A helical minibinder against a LytTR family regulator

The binder covers a surface of β-strands and adjoining loops on a LytTR family transcriptional regulator from a Saprospiraceae bacterium. Aromatic and aliphatic side chains lie there among polar groups and a glycine-rich loop, and the 90-residue binder meets them with helices 1 and 4. The structures and all effects on binding are computed guesses, presumably reasonable, but never measured.

Target sequence: MHKDRIALSNGNGFMFRPIQELMYCVADGSYTRLYFYPDFKYLVTKSLGQLEALLSDSGFLRIHKSHLINMVYVEEVKNQSVHLVIMKNGEELNYSRNKKYEILDYFNKPSDGQAEDRLWAK

Starting binder: GAEERLELLRLLADTLGDTFKAEGADTPDNRALVSELANVSDDPAAQIKVIKKTMAVLKKFEPKTEPGKELKQQITGGLAFLLAAAEAAQ

A model of the two together, with the target as the first chain:
Amino acid sequence: MHKDRIALSNGNGFMFRPIQELMYCVADGSYTRLYFYPDFKYLVTKSLGQLEALLSDSGFLRIHKSHLINMVYVEEVKNQSVHLVIMKNGEELNYSRNKKYEILDYFNKPSDGQAEDRLWAK
Amino acid sequence: GAEERLELLRLLADTLGDTFKAEGADTPDNRALVSELANVSDDPAAQIKVIKKTMAVLKKFEPKTEPGKELKQQITGGLAFLLAAAEAAQ
């Protein structure tokens, strides 16, 4: 586990972005669009399911058939009249109703104290 | 180095193969090209040959979707970089 960067080809060659900068992934037909903090996006051919498996130990949660999000970048969760997650960049992402408790459980989990303290106390 | 170049070539080959499938262009010739690119040896001359062949095919490839066009440009840029790197290694 020595690699924490993603190789992304572009018009000038390759850039290498830390996984920690990846805020969320959105399905786009057969493709997936990656959104990096603060404002860089990139298209990959990996499916959202493939990315979910690759990122499972990096704080990502599948909240919708079309959305895989990095929970570190969640600013707000709306769970009454609308089912939205508000990301640090202001983006509003729908979550599936059947994911409500998994999302809330993530914020209530007292694993080693760090996730609960960071997300709920702040 | 040579190991990193091969890893990136395999990444681009996988991406190209996926793009061909998604854009309705998964022909036997395109599958063979993707396999040739993915399995190229660490010999710079062999790499130059297959990269140039792949870039020529990409130039004629007309993806149907805007995401596909974006991927074509991303793959082309990566190949151009690796072509220059292989040429420098000769």

At the outset, the binder's Leu8, Leu12, Phe81 and Leu82 gather around target Phe14. Its Ala22, Pro67 and Leu71 lie against target Tyr31, which hydrogen-bonds to binder Glu23. Asp18 hydrogen-bonds to target Thr45, Glu70 forms a salt bridge with target Arg33, and Gln74 hydrogen-bonds to target Ser9, Tyr42 and Leu43. Each mutant is compared with the parent sequence, meaning the best design so far.

1. Once F81D/L82M is introduced, the binder is predicted to be neither tighter nor weaker, and the parent is kept. On helix 4, Asp81 replaces a ring lying against target Gly13 and Phe14 with a carboxylate that hydrogen-bonds to Ser9 and the backbone of Gly11 and Gly13. Met82 takes over the leucine's contact with Phe14. Meanwhile binder Leu12 loses Phe14, and Gln74 loses its bonds to Ser9 and Tyr42, so gains and losses may cancel.

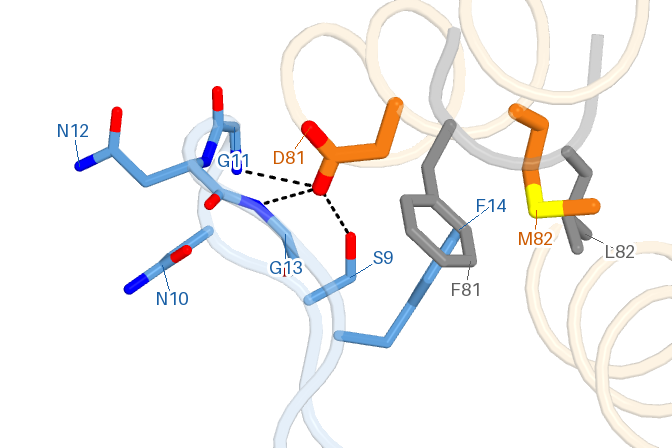
F81D/L82M beside target Ser9, Gly11, Gly13 and Phe14, with old side chains gray, new ones orange and target residues blue. In every panel, a dashed line is a polar contact in that particular model; the text goes by what most predictions agree on, which may be fewer bonds.

2. The L11Q/L71I mutant is predicted to engage the target more strongly than the parent, and becomes the new parent. On helix 1, Leu11 only grazes target Ala7, whereas the amide of Gln11 hydrogen-bonds to its backbone. On helix 4, Ile71 keeps the leucine's contacts with target Tyr31, Leu43 and Thr45 and also reaches Val44. Either substitution, or both, could supply the gain.

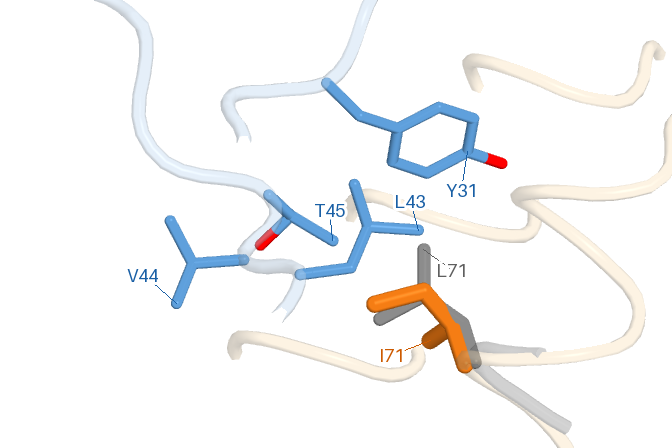
L71I among target Tyr31, Leu43, Val44 and Thr45.

3. When L12Y is modeled, the complex is destabilized, so the parent stands. Tyr12 on helix 1 still meets target Phe14 and extends to Ser9, but binder Gln11 loses its hydrogen bond to Ala7. The larger, more polar ring may fit this hydrophobic cluster less well than leucine.

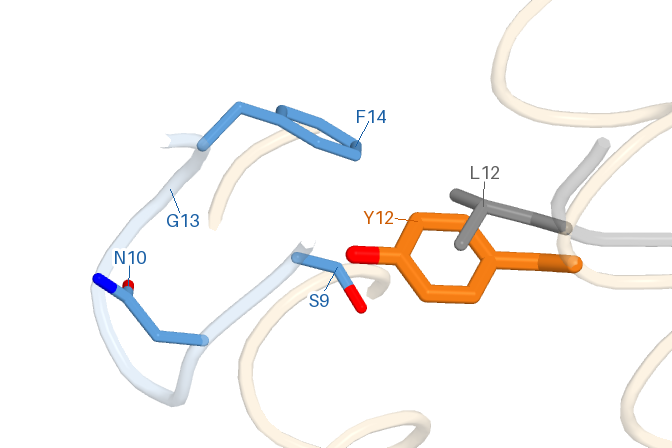
L12Y near target Ser9 and Phe14.

4. The interaction made by the T15E mutant is predicted to gain strength, and the substitution is carried forward. Thr15 on helix 1 hardly reaches target Thr45, while the longer glutamate rests against it. No new salt bridge or hydrogen bond appears, so the benefit plausibly comes from closer packing.

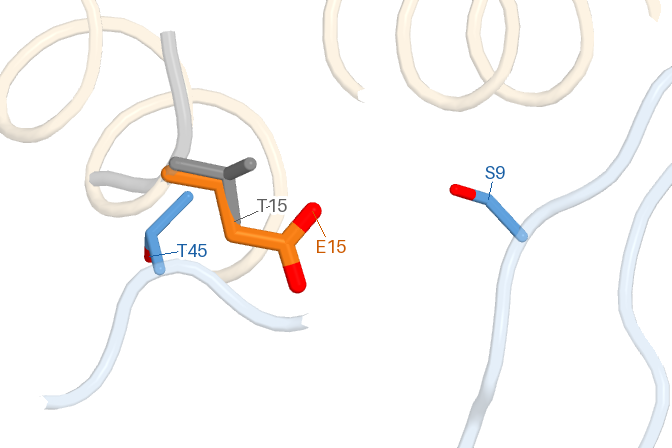
T15E with target Ser9 and Thr45.

5. In the E23L mutant, predicted recognition of the target is far poorer, and the substitution is dropped. Glu23 on helix 1 hydrogen-bonds to target Tyr31, which leucine cannot do. Leu23 scarcely touches the ring, and neighboring Ala22 loses its contact with it too. The glutamate seems to hold this part of the helix against the tyrosine.

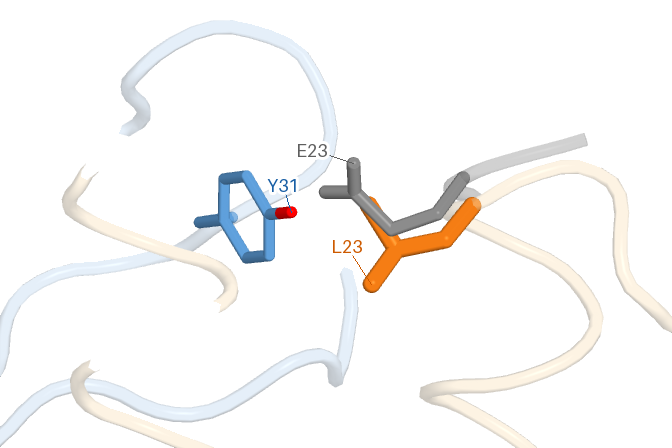
L23 from the E23L substitution, with the original glutamate and target Tyr31.

6. L82F makes the binder bind worse in the prediction, so Leu82 stays. Both side chains at this helix 4 position contact target Phe14, and the contacts do not explain the loss. A rigid ring may simply be harder to accommodate than leucine or the methionine tried earlier.

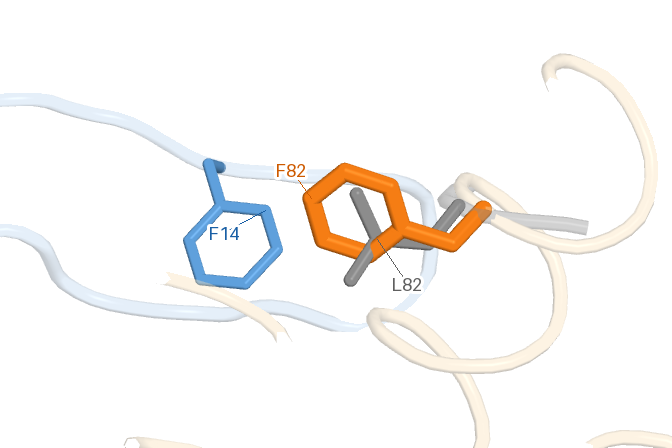
L82F next to target Phe14.

7. With D18Y introduced, the binder is expected to be about as tight as before, and the parent is unchanged. Asp18 on helix 1 hydrogen-bonds to target Thr45. Tyr18 gives up that bond, spreads over Ser30, Tyr31, Thr45 and Lys46, and hydrogen-bonds to the backbone of Ser30 and Ser47. Binder Pro67 also picks up target Asp28 and Leu43. The broader footprint apparently only makes up for what the aspartate provides.

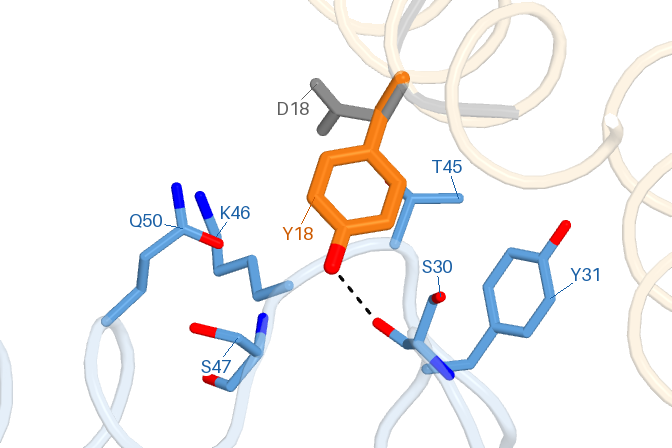
D18Y with target Ser30, Tyr31, Thr45, Lys46 and Ser47.

8. The G68L mutant engages the target about as strongly as the parent in the model, and is not adopted. Leucine at this helix 4 position, like glycine, only brushes target Tyr31, so the added bulk probably buries little. A salt bridge appears between binder Asp18 and target Lys46, without evident benefit.

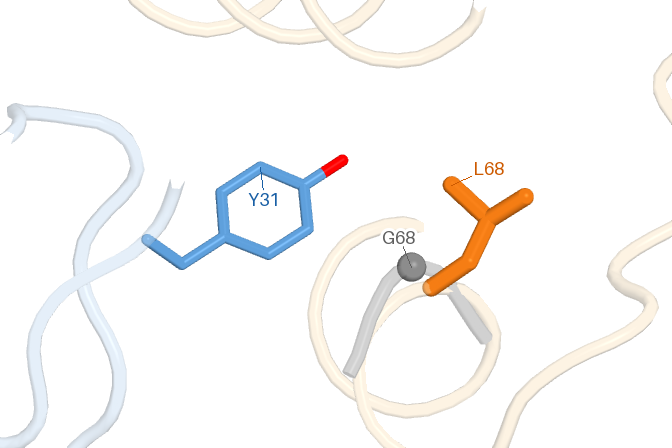
G68L near target Tyr31.

9. Modeling E23Q/P67S destabilizes the complex, and neither substitution is kept. Gln23 still hydrogen-bonds to target Tyr31, and Ser67 on helix 4 still touches the ring as proline does, so the contacts leave the loss unexplained. A neutral amide may be a weaker partner for the hydroxyl than a carboxylate, or serine may cover the ring less well.

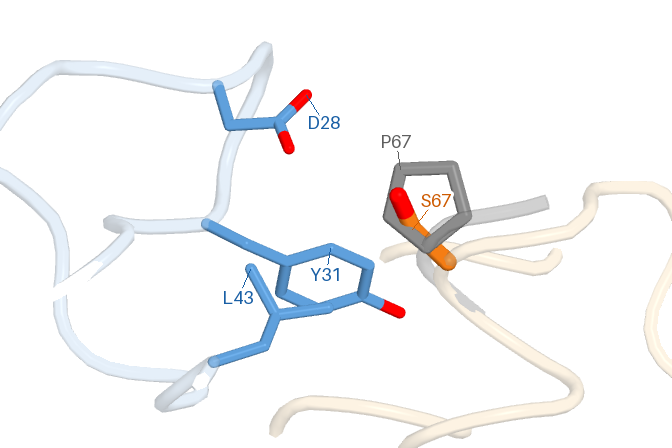
P67S with target Asp28, Tyr31 and Leu43.

10. The interaction made by the I71V mutant keeps roughly its predicted strength, and Ile71 is retained. Valine, shorter by one carbon, loses target Val44 but holds on to Tyr31, Leu43 and Thr45. The Val44 contact therefore seems dispensable, and either β-branched side chain serves.

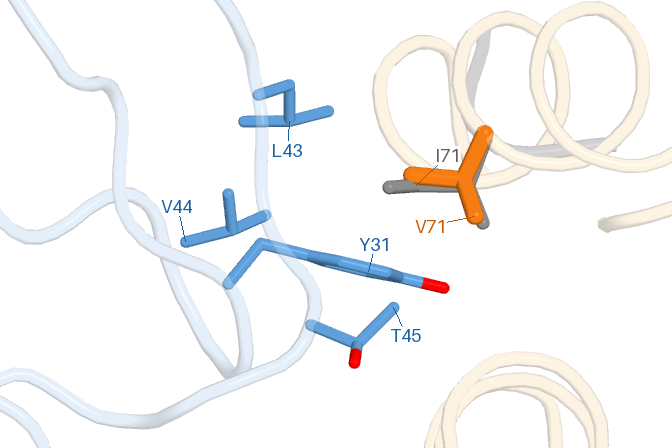
I71V among target Tyr31, Leu43, Val44 and Thr45.

11. With L12Y, now in a parent carrying Glu15, computed recognition is poorer, and Leu12 stays. The tyrosine again touches target Ser9 and Phe14. This time Gln11 keeps its bond, binder Pro67 gains a contact with target Asp28, and the Gly78 backbone hydrogen-bonds to target Ser9. That points to the tyrosine's own fit, rather than a lost bond at Gln11, as the likely problem.

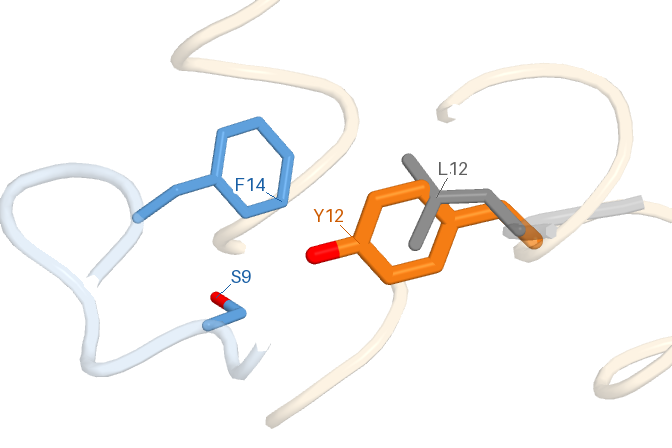
L12Y with target Ser9 and Phe14.

12. I71M/I75F is predicted to make the binder bind worse, and is set aside. Met71 keeps target Tyr31, Leu43 and Thr45 but loses Val44, a loss that valine tolerates. One turn along helix 4, Phe75 makes no more than the isoleucine's glancing contact with target Ser9. Methionine's flexibility or phenylalanine's bulk could be responsible, and the pair cannot be separated.

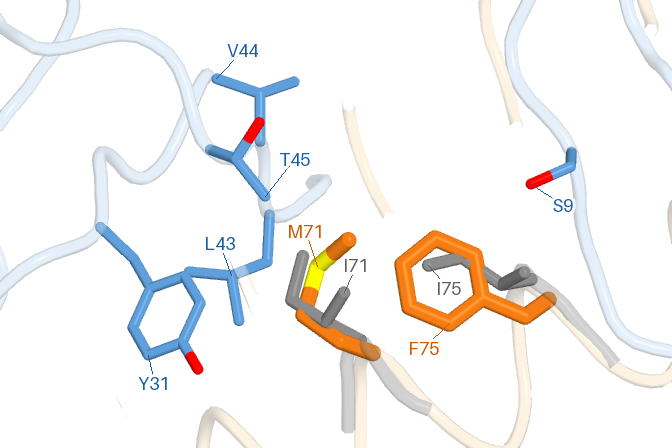
I71M/I75F with target Ser9, Tyr31, Leu43, Val44 and Thr45.

13. Once E15H/T19I is introduced, the binder becomes far weaker in the prediction, and the parent stands. His15 still lies against target Thr45. Ile19, also on helix 1, skims Tyr31 and lacks the threonine's faint contact with Thr45, while binder Ile71 loses target Val44. These small shifts hardly account for so large a drop. Removing the charge at 15 or the hydroxyl at 19 may matter more than the contacts suggest.

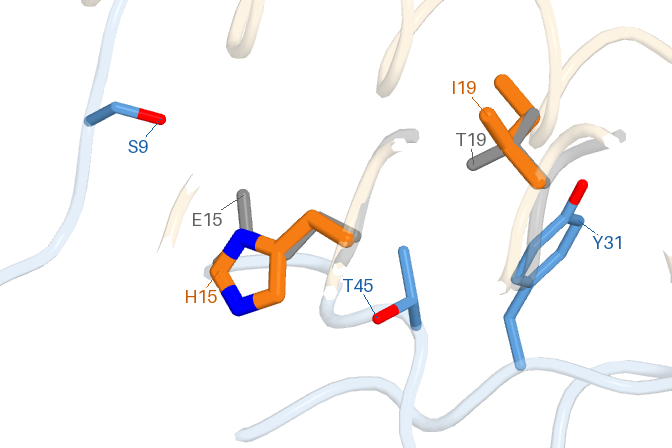
E15H/T19I with target Ser9, Tyr31 and Thr45.

14. The Q74V mutant is expected to engage the target less strongly, so Gln74 is kept. From helix 4, the glutamine lies along target Tyr42 and hydrogen-bonds to it and to the Leu43 backbone, while its own backbone bonds to Ser9. Valine merely touches Ser9. A short nonpolar side chain presumably leaves the strand's polar groups without a partner.

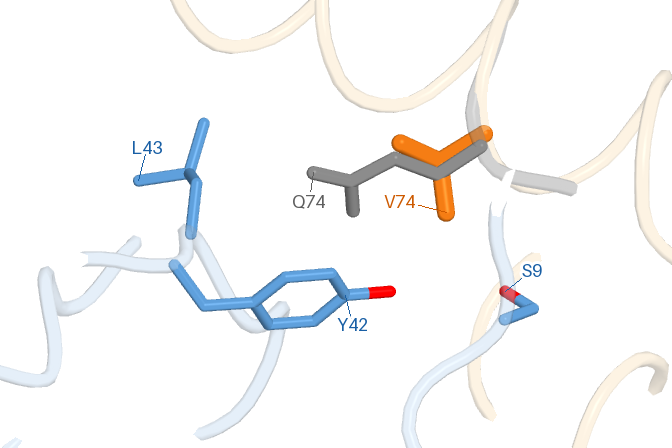
Q74V with target Ser9, Tyr42 and Leu43.

15. When M55K is modeled, the complex is essentially unaffected, and the parent is unchanged. Position 55 lies on helix 3, where neither methionine nor lysine makes steady contact with the target, which probably explains why the added charge matters little.

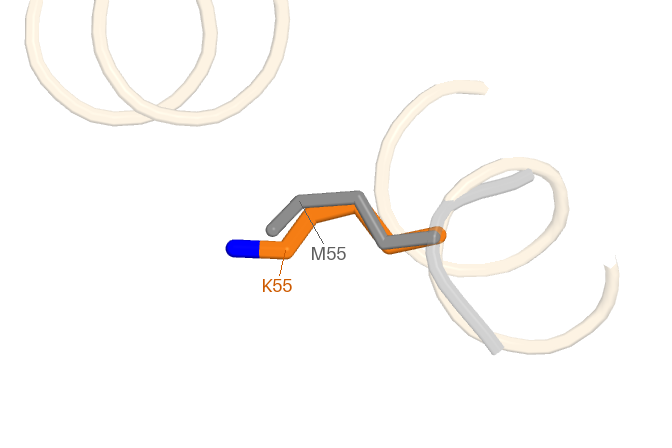
M55K, with no target residue close enough to be drawn.

16. The interaction made by the P67Q mutant gains predicted strength, and this becomes the parent. Pro67 rests on target Tyr31. Gln67 preserves that contact, extends over Asp28 and Leu43, and hydrogen-bonds to Asp28. Proline touches those same residues in some earlier mutants without an overall gain, so the amide's bond to the carboxylate is the likelier source of the improvement.

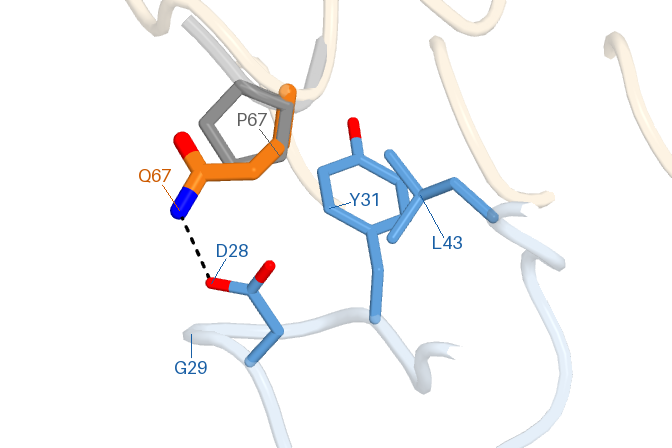
P67Q with target Asp28, Tyr31 and Leu43.

17. In the L8I/Q74N mutant, modeled recognition is poorer than in the parent, and both substitutions are dropped. Ile8 on helix 1 meets target Phe14 as leucine does. Asn74 keeps the backbone bond to target Ser9 and touches Ser9, Asn10 and Tyr42, but no longer hydrogen-bonds to Tyr42 or Leu43. As with valine, insufficient reach is a plausible cause, although Ile8 may contribute.

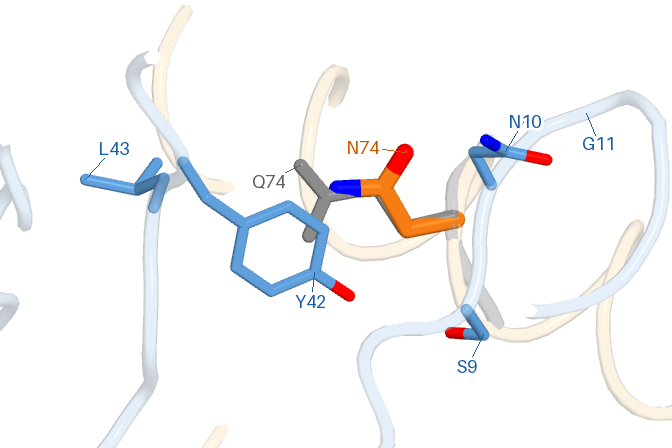
Q74N with target Ser9, Asn10, Tyr42 and Leu43.

18. D18K/G77L makes predicted binding far worse, and the parent is retained. The mutant has no reliable placement on the target, so its contacts cannot be read. In the parent, Asp18 bonds to target Thr45, and Gly77 on helix 4 sits just off the loop residues Asn10, Gly11 and Gly13. Lys18 might be repelled by target Lys46, or Leu77 might collide with the loop.

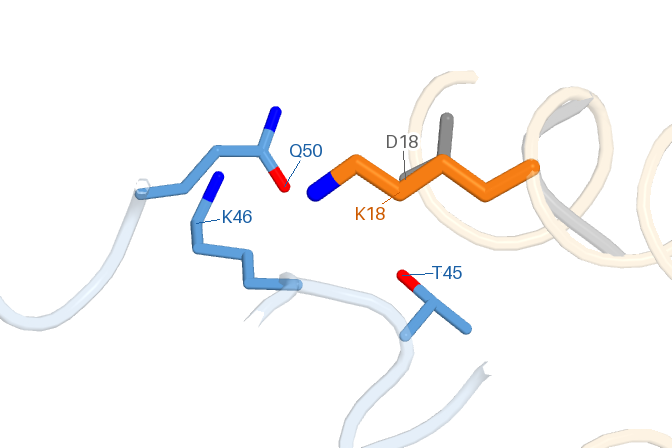
D18K laid onto the parent's pose, with target Thr45, Lys46 and Gln50.

The best design overall is mutant 16, which carries L11Q/T15E/P67Q/L71I. It is predicted to bind far better than the starting binder, and its interface is modeled with confidence.

Final binder: GAEERLELLRQLADELGDTFKAEGADTPDNRALVSELANVSDDPAAQIKVIKKTMAVLKKFEPKTEQGKEIKQQITGGLAFLLAAAEAAQ

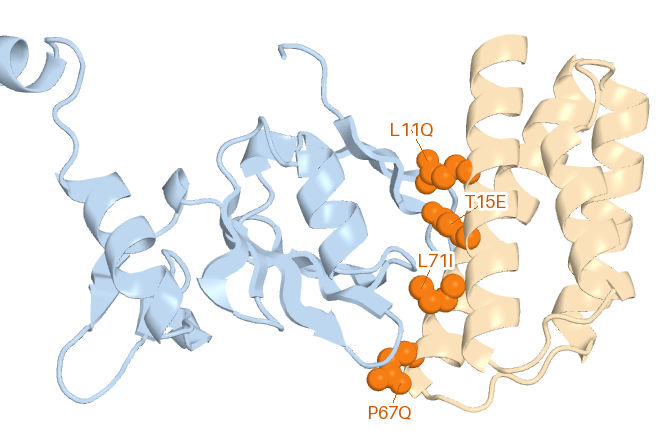
The whole final complex, with the target pale blue, the binder pale orange and side chains that differ from the start as orange spheres.

The predictions favor a binder that combines compact hydrophobic packing with polar side chains long enough to reach their partners. Around target Phe14, they favor leucine over a larger ring at binder positions 12 and 82, alongside the retained Leu8 and Phe81. Over target Tyr31, Leu43 and Thr45, position 71 does well with isoleucine or valine.

Among the polar positions, the best-supported choices are Glu23 for target Tyr31, Gln67 for Asp28, Glu15 against Thr45, and Gln74 for Tyr42 and the Leu43 backbone. Gln11 reaches the backbone of target Ala7, though its benefit is not separated from that of Ile71, and the salt bridge from Glu70 to target Arg33 persists untested. Position 18 accepts aspartate or tyrosine, and the substitutions at 55 and 68 make little difference.

The predictions argue against a nonpolar residue at 23, a shorter side chain at 74, and aromatic bulk at 12 or 82. They also disfavor histidine at 15 with isoleucine at 19, and lysine at 18 with leucine at 77, although in each pair the responsible substitution is unknown.